A phenylalanine on a helix of the target, a bacterial DUF1905 domain-containing protein, lay at the centre of this site, with basic side chains on either side. The starting design was a 69-residue minibinder that faced it with its first and third helices.

Target sequence: MTNAPRRFTGTLTESGSRAFVELPFDPDDAWGPKDRHYVAGHVGGRRFRGVLDRTALGFVLPLGPAWRRDNGIVPGATIDVELVPEGPLVESLDADIATALDAAPKAGSLFRSIAPFYRKNFVRWITSAKRPETRSARIAEMVNLLATGKIER

Starting binder sequence: GFDLEELFDDIYEYMEHRFGVRGRRRELRRAFDEAIRILRRNFDEDDLTEYEIMEFLMFFFRAWWRARQ

This is the structural model for those sequences.
Amino acid sequence: MTNAPRRFTGTLTESGSRAFVELPFDPDDAWGPKDRHYVAGHVGGRRFRGVLDRTALGFVLPLGPAWRRDNGIVPGATIDVELVPEGPLVESLDADIATALDAAPKAGSLFRSIAPFYRKNFVRWITSAKRPETRSARIAEMVNLLATGKIER
Amino acid sequence: GFDLEELFDDIYEYMEHRFGVRGRRRELRRAFDEAIRILRRNFDEDDLTEYEIMEFLMFFFRAWWRARQ
Repeated sequence: MTNAPRRFTGTLTESGSRAFVELPFDPDDAWGPKDRHYVAGHVGGRRFRGVLDRTALGFVLPLGPAWRRDNGIVPGATIDVELVPEGPLVESLDADIATALDAAPKAGSLFRSIAPFYRKNFVRWITSAKRPETRSARIAEMVNLLATGKIER
Repeated sequence: GFDLEELFDDIYEYMEHRFGVRGRRRELRRAFDEAIRILRRNFDEDDLTEYEIMEFLMFFFRAWWRARQ
């Protein structure tokens, strides 16, 4: 399954003022190519939401100072990580919405790469339509906005 | 009802992304609580869709941000 969760054990690494866990897999290969991989899941047994950073050598999951302090984690610590792409995912949308995004590669690519808030907001707008013709018009408008690089109305 | 914590997390993500608001979570929480009080005072929330609630919050927080520039 393309969007299945990935589980691994990682080590907390520090570099300068930043701390992160390296991913032992390529999220573009696991979940499909995206400009930004927004993820959710558990890190050290705690619920987590974040975005992956791309480096010259692969992807990392940054862990902020507050998270590290709250978990009592020091450099070199072993951390259990479970990550999944954060929705709404195109594969999980109503068929008319998903078909429209798949038929417009530029719009679909941007939808998959923008923050979950913007994806949720488009979906909320479309699904709030009471009439089928209004719904269809909103889907078309979302596709046009995304195709022109706009992430909100 | 709707999930206030999820709505707050969503609007906070919006403010971070749209305006670069960092390290002001407590301040935004206070503004969010005020926005919800205003919403409840002026509307029956059972008559609003989640979309309408989020549109109100986005409007409120855009004005909130402008007032602080």

That phenylalanine was F117. The target's P116, Y118, K120, N121, R124, W125 and S128 were also helical, while R49 lay in a strand and A115 and R153 in loops. Structures and outcomes alike were computed rather than measured, with the effect of each swap inferred from a predicted complex. Every candidate was made from the reference, meaning the leading design at that point, and compared with it. Swaps always refer to binder residues.

The first candidate was E13->Q, in helix 1, where the glutamate formed a salt bridge with the target's R49 and rested against F117. The modelled interface improved, and this became the reference. Q13 hydrogen-bonded to R49 and to the backbone of F117 and lay against P116, while the binder's D9 gained a backbone-mediated hydrogen bond with R49. An amide can donate as well as accept hydrogen bonds, which probably suited a spot between an arginine and the target's main chain.

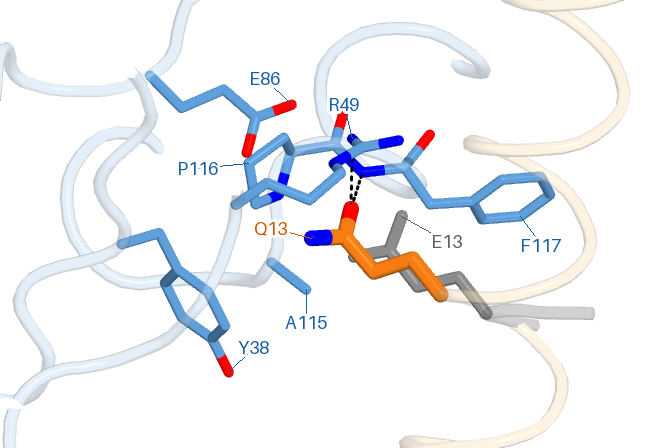
E13->Q is shown with the old side chain in gray, the new one in orange and target residues, including R49, P116 and F117, in blue. Here and below, any dashes link polar atoms that lie close in one sampled model; only those that persist from model to model count as bonds in the text.

E50->R reversed a charge in helix 3, where the glutamate lay along the target's R124 and made a salt bridge with it. The modelled interface deteriorated. R50 still touched R124 but brought two positive charges together, a likely source of the penalty. Elsewhere, the binder's E6 lost its salt bridge with the target's K120, and the binder's R18 gained one with the target's E152.

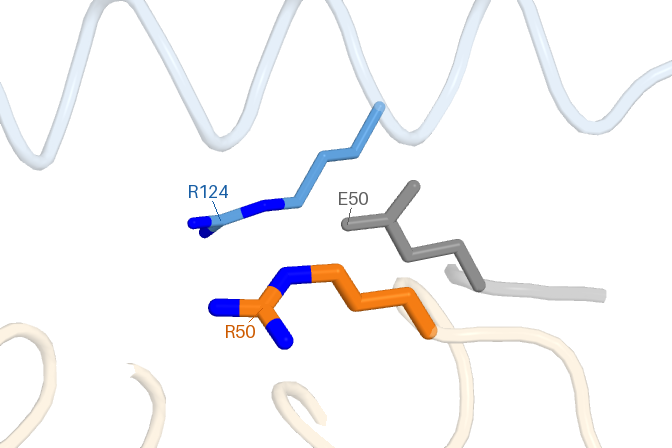
E50->R is shown beside the target's R124.

In R18->M, a helix 1 arginine that only grazed the target's Y118 became methionine. This left the modelled interface essentially unchanged, and the swap was not kept. M18 made only glancing contact with Y118 and E152, suggesting a position too peripheral for its charge to matter much.

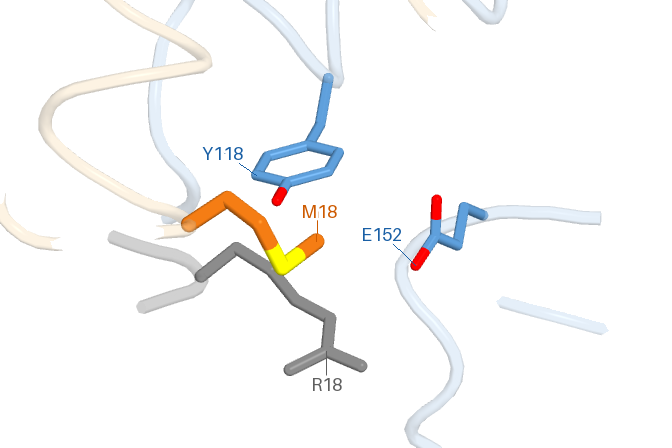
R18->M is shown with the target's Y118 and E152.

E50->Y put an aromatic ring in place of the glutamate paired with the target's R124. A large deterioration of the modelled interface followed. The binder could no longer be placed reliably, so there were no new contacts to interpret. Losing the negative charge while adding bulk beside R124 was a plausible cause.

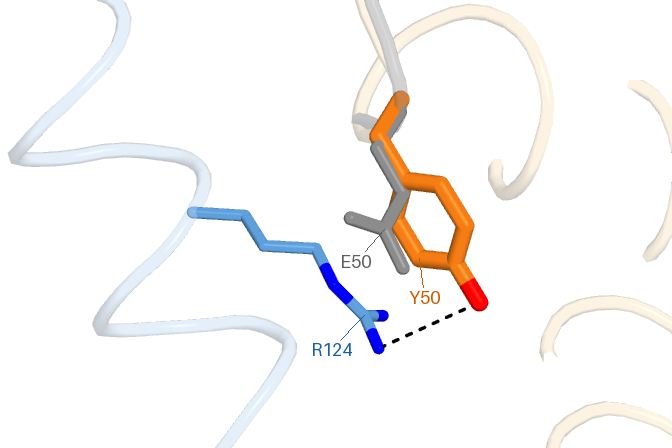
E50->Y is shown next to the target's R124.

The next candidate was L7->F/D9->E/M58->A. In helix 1, L7 had no consistent contact with the target and D9 had its backbone hydrogen bond with R49; in helix 3, M58 leaned on the target's F117. Together the swaps made the modelled interface deteriorate. F7 brushed R124, E9 kept the bond with R49, and A58 no longer reached the target. Uncovering part of F117 may have been costly, but this candidate could not separate the three effects.

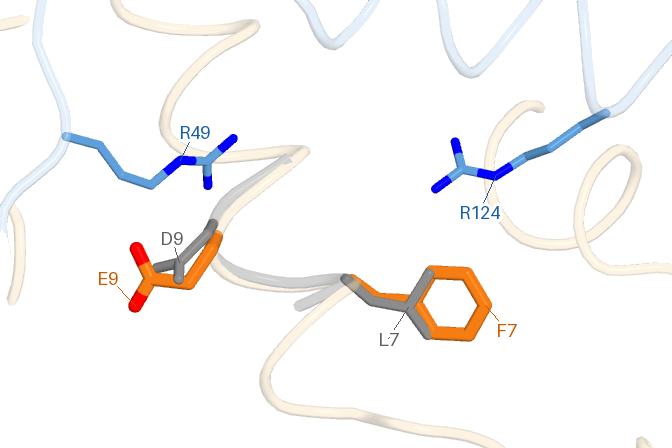
The D9->E and L7->F swaps are shown with the target's R49 and R124.

With E50->W, the acidic partner of the target's R124 gave way to the largest aromatic side chain. The modelled interface deteriorated sharply, and no dependable binding arrangement emerged. Tryptophan can stack against arginine, but here, as with tyrosine, a bulky uncharged ring seemed a poor substitute for a carboxylate.

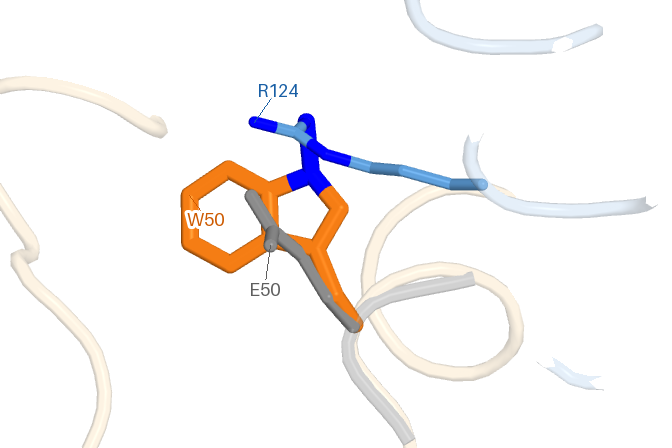
E50->W is shown alongside the target's R124.

Y14->R replaced a helix 1 tyrosine whose ring rested on the target's F117. The deterioration in the modelled interface was large, leaving the binder's position uncertain. A flexible, charged side chain presumably could not provide the broad surface that the tyrosine had offered F117.

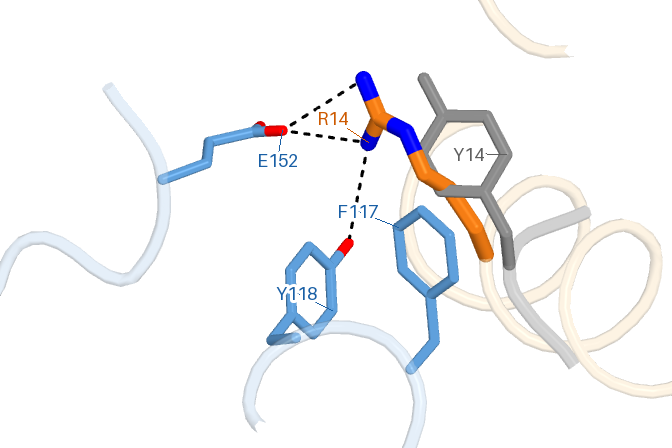
Y14->R is shown with the target's F117, Y118 and E152.

Y14->D exchanged the same tyrosine, and its contact with F117, for a short acid. Here too the modelled interface deteriorated severely, with no trustworthy placement of the binder. Since charges of both signs fared badly, the likely common cause was the loss of a large, mostly nonpolar neighbour for the target's phenylalanine.

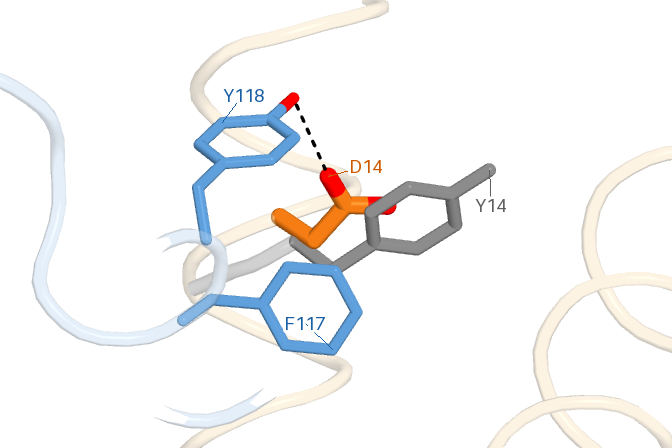
Y14->D is shown near the target's F117 and Y118.

D9->E/Q13->L/M54->V touched both helices. D9 and Q13 were hydrogen-bonded to the target's R49, Q13 also engaged P116 and the F117 backbone, and M54 in helix 3 lay against F117 and R124. The modelled interface deteriorated. E9 and L13 only skimmed R49, although V54 kept both of methionine's partners. The binder's D10 also lost its salt bridge with R124, and its loop residue T49 lost contact with the target's S128. Leucine's inability to make side-chain hydrogen bonds may have contributed, though no swap was isolated.

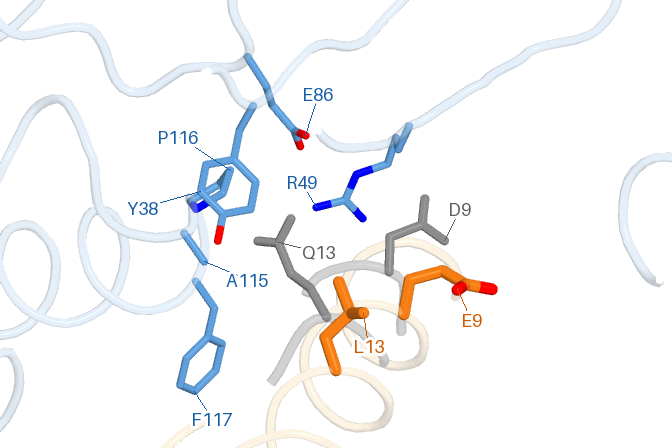
The Q13->L and D9->E swaps are shown with target residues including R49, P116 and F117.

M54->T changed only the methionine that spanned the target's F117 and R124. The result was a deterioration of the modelled interface. T54 still met F117 but no longer reached R124. Threonine is smaller and carries a hydroxyl, so it probably made a poorer nonpolar cover for the phenylalanine ring.

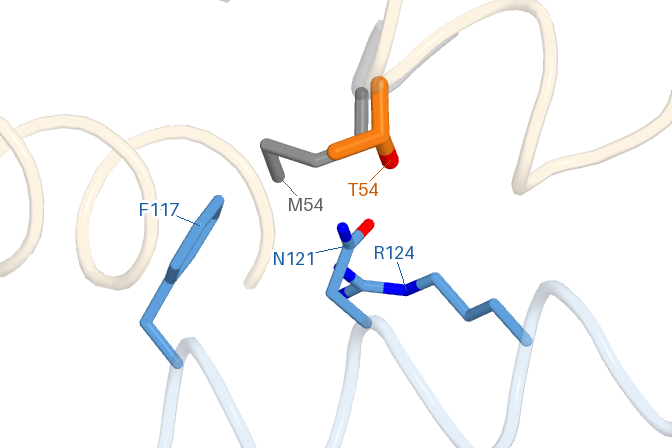
M54->T is shown with the target's F117, N121 and R124.

H17->S shortened a helix 1 histidine that both pressed against the target's Y118 and hydrogen-bonded to it. The modelled interface deteriorated greatly, and the prediction did not settle on a credible complex. Serine was likely too small to fill the space beside Y118.

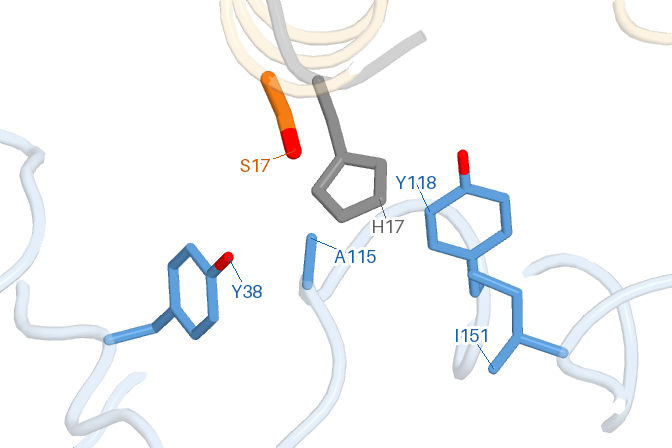
H17->S is shown among the target's Y38, A115, Y118 and I151.

E50->D took one methylene out of the glutamate that was salt-bridged to the target's R124. The modelled interface held about level, and the reference kept its glutamate. D50 stayed in contact with R124 but made no salt bridge. Taken with the other swaps here, this suggested that a modestly sized, negative side chain near R124 mattered more than the exact ion pair.

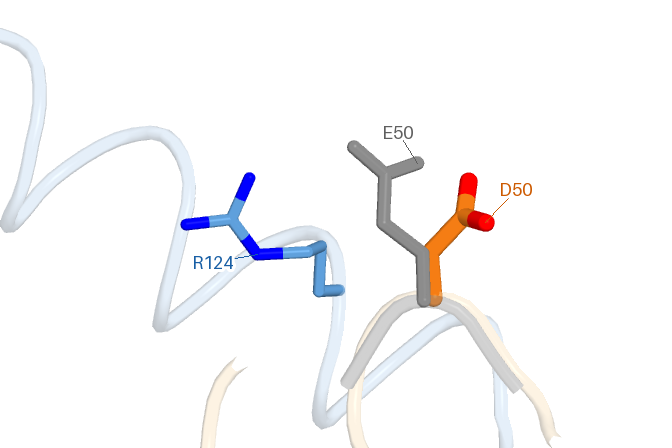
E50->D is shown against the target's R124.

L7->F/M54->I/E55->Q came next. L7 had no regular partner on the target, M54 contacted F117 and R124, and its helix 3 neighbour E55 only grazed the target's N121. With these swaps the modelled interface improved, and all three were carried into the new reference. F7 now lay against R124, I54 kept both of methionine's contacts, and Q55 remained at the fringe of N121. An aromatic face on the arginine and a fully nonpolar isoleucine beside F117 could each have helped. No single swap could be credited, and F7 had also appeared in a candidate that fared worse.

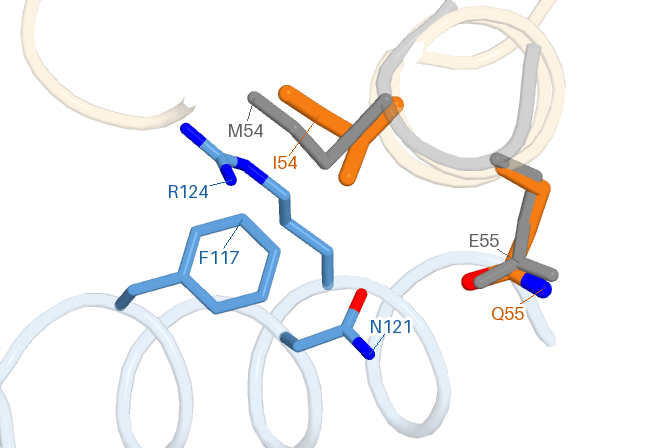
The M54->I and E55->Q swaps are shown with the target's F117, N121 and R124.

Q13->V replaced a glutamine that, in this reference, touched the target's R49, P116 and F117 and hydrogen-bonded to the F117 backbone. The modelled interface deteriorated by a wide margin. V13 retained only a faint contact with R49. New salt bridges, from the binder's D10 to R49 and from its R18 to E152, did not compensate. Valine probably lacked both the reach and the polar tip needed to engage the target's main chain.

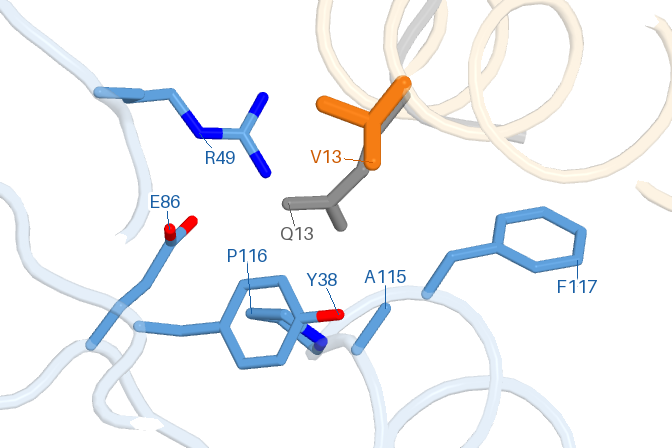
Q13->V is shown with target residues including R49, P116 and F117.

In H17->L, the histidine concerned lay against the target's A115 and Y118 and hydrogen-bonded to Y118. The modelled interface improved, making this the reference. L17 kept both packing contacts without the hydrogen bond, while the binder's Q13 lost touch with P116 and its I54 with R124. Set beside the serine result, this implied that filling the space against A115 and Y118 counted for more than hydrogen bonding there.

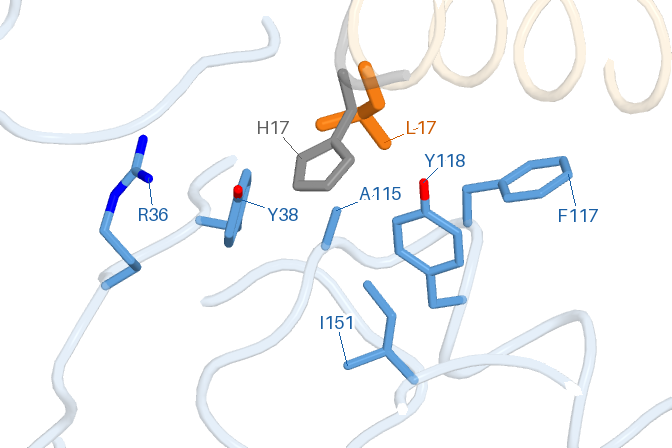
H17->L is shown with target residues including Y38, A115 and Y118.

D9->E, on its own this time, lengthened the aspartate that had a backbone hydrogen bond with the target's R49. The modelled interface deteriorated. E9 kept that bond, so the contacts did not explain the result. It did raise the possibility that this swap had burdened the two earlier combinations containing it.

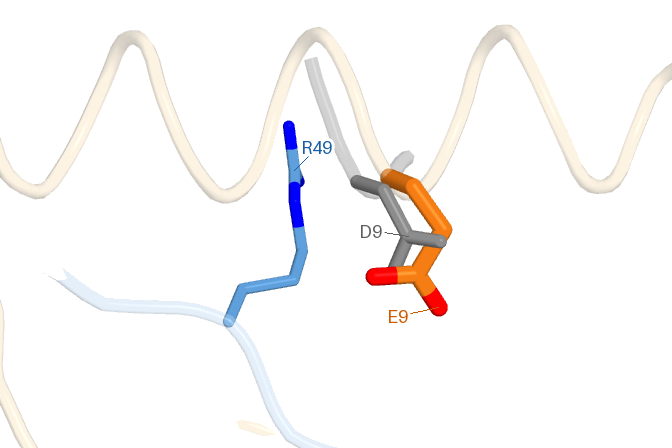
D9->E is shown beside the target's R49.

D9->H/E50->S/Y51->F altered the aspartate bonded to the target's R49, the glutamate paired with R124, and a helix 3 tyrosine that rested on R124 and W125 and hydrogen-bonded to R153. A steep deterioration of the modelled interface resulted. H9 touched and hydrogen-bonded to R49, S50 met R124 without a salt bridge, and F51 kept the ring contacts but lost the bond to R153. The binder's I54 regained R124, whereas its E6 lost a salt bridge with R124 and its Q13 a hydrogen bond with R49. Removing two acids and a hydroxyl from a surface facing arginines was a plausible cause, though the blame could not be divided.

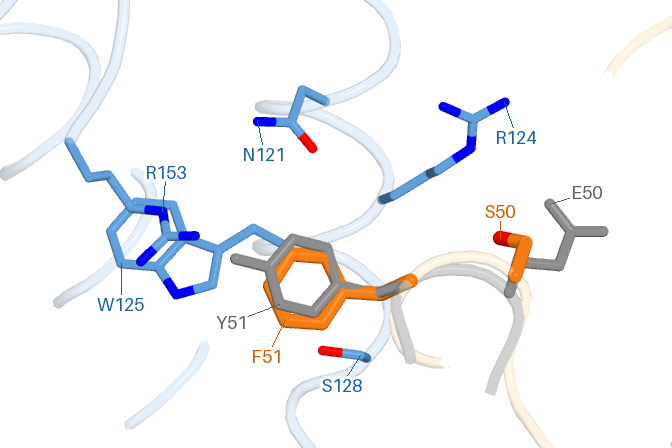
The Y51->F and E50->S swaps are shown with target residues including R124, W125 and R153.

Q13->Y/Y14->A/T49->Y changed the glutamine hydrogen-bonded to the target's R49 and F117 backbone, the tyrosine resting on F117, and the loop threonine touching the target's S128. The modelled interface deteriorated heavily, and the binder's placement became unreliable. Single swaps away from Q13 and Y14 had already proved costly, so losing both could have been enough. The effect of Y49 remained unknown.

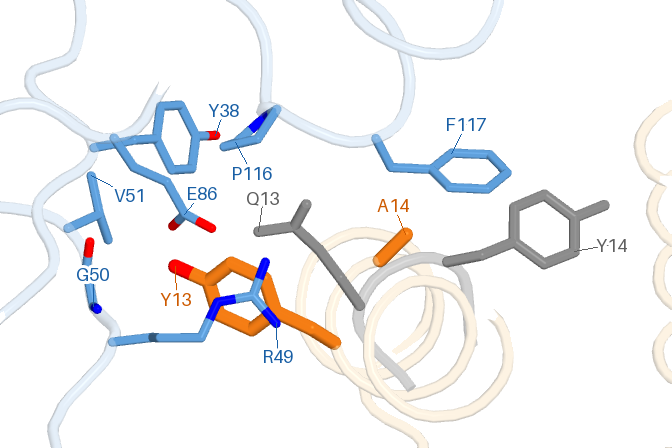
The Q13->Y and Y14->A swaps are shown with target residues including R49, P116 and F117.

The best design overall was the reference established by H17->L, which differed from the start by L7->F/E13->Q/H17->L/M54->I/E55->Q. Its modelled interface was greatly improved over the starting one and was predicted with confidence.

Final binder sequence: GFDLEEFFDDIYQYMELRFGVRGRRRELRRAFDEAIRILRRNFDEDDLTEYEIIQFLMFFFRAWWRARQ

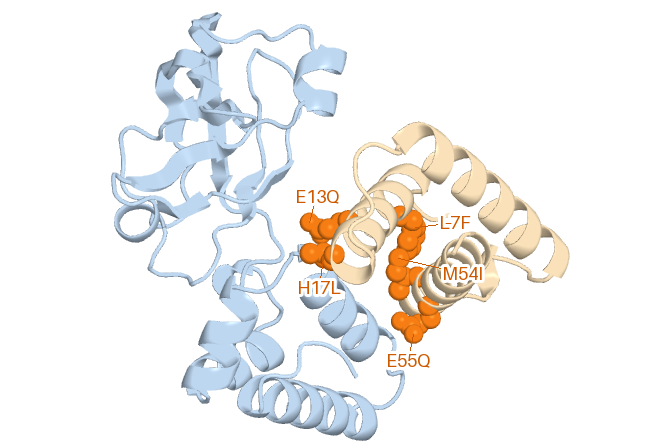
The whole final complex is shown with the target in pale blue, the binder in pale orange and the side chains that differ from the start as orange spheres.

The predictions favored a binder that surrounded the target's F117 with substantial, mostly nonpolar side chains: tyrosine at binder position 14, isoleucine or methionine at 54, and methionine at 58. Of these, I54 and M58 were supported only by combined swaps and modelled contacts. Position 13 did best with glutamine, whose amide reached R49 and the F117 backbone, and position 17 with leucine against A115 and Y118.

Around this core, the predictions favored acids facing the target's basic residues: E6 and D10, never swapped, toward K120 and R124, glutamate or aspartate at 50, and aspartate rather than glutamate at 9. F7 against R124 and Y51, which spanned R124, W125 and R153, completed the interface, although neither was tested alone. Position 18 tolerated the loss of its charge. The choices to avoid, by these predictions, were a charge at 14, a short nonpolar residue at 13, a small polar one at 17 or 54, and a positive or bulky aromatic side chain at 50.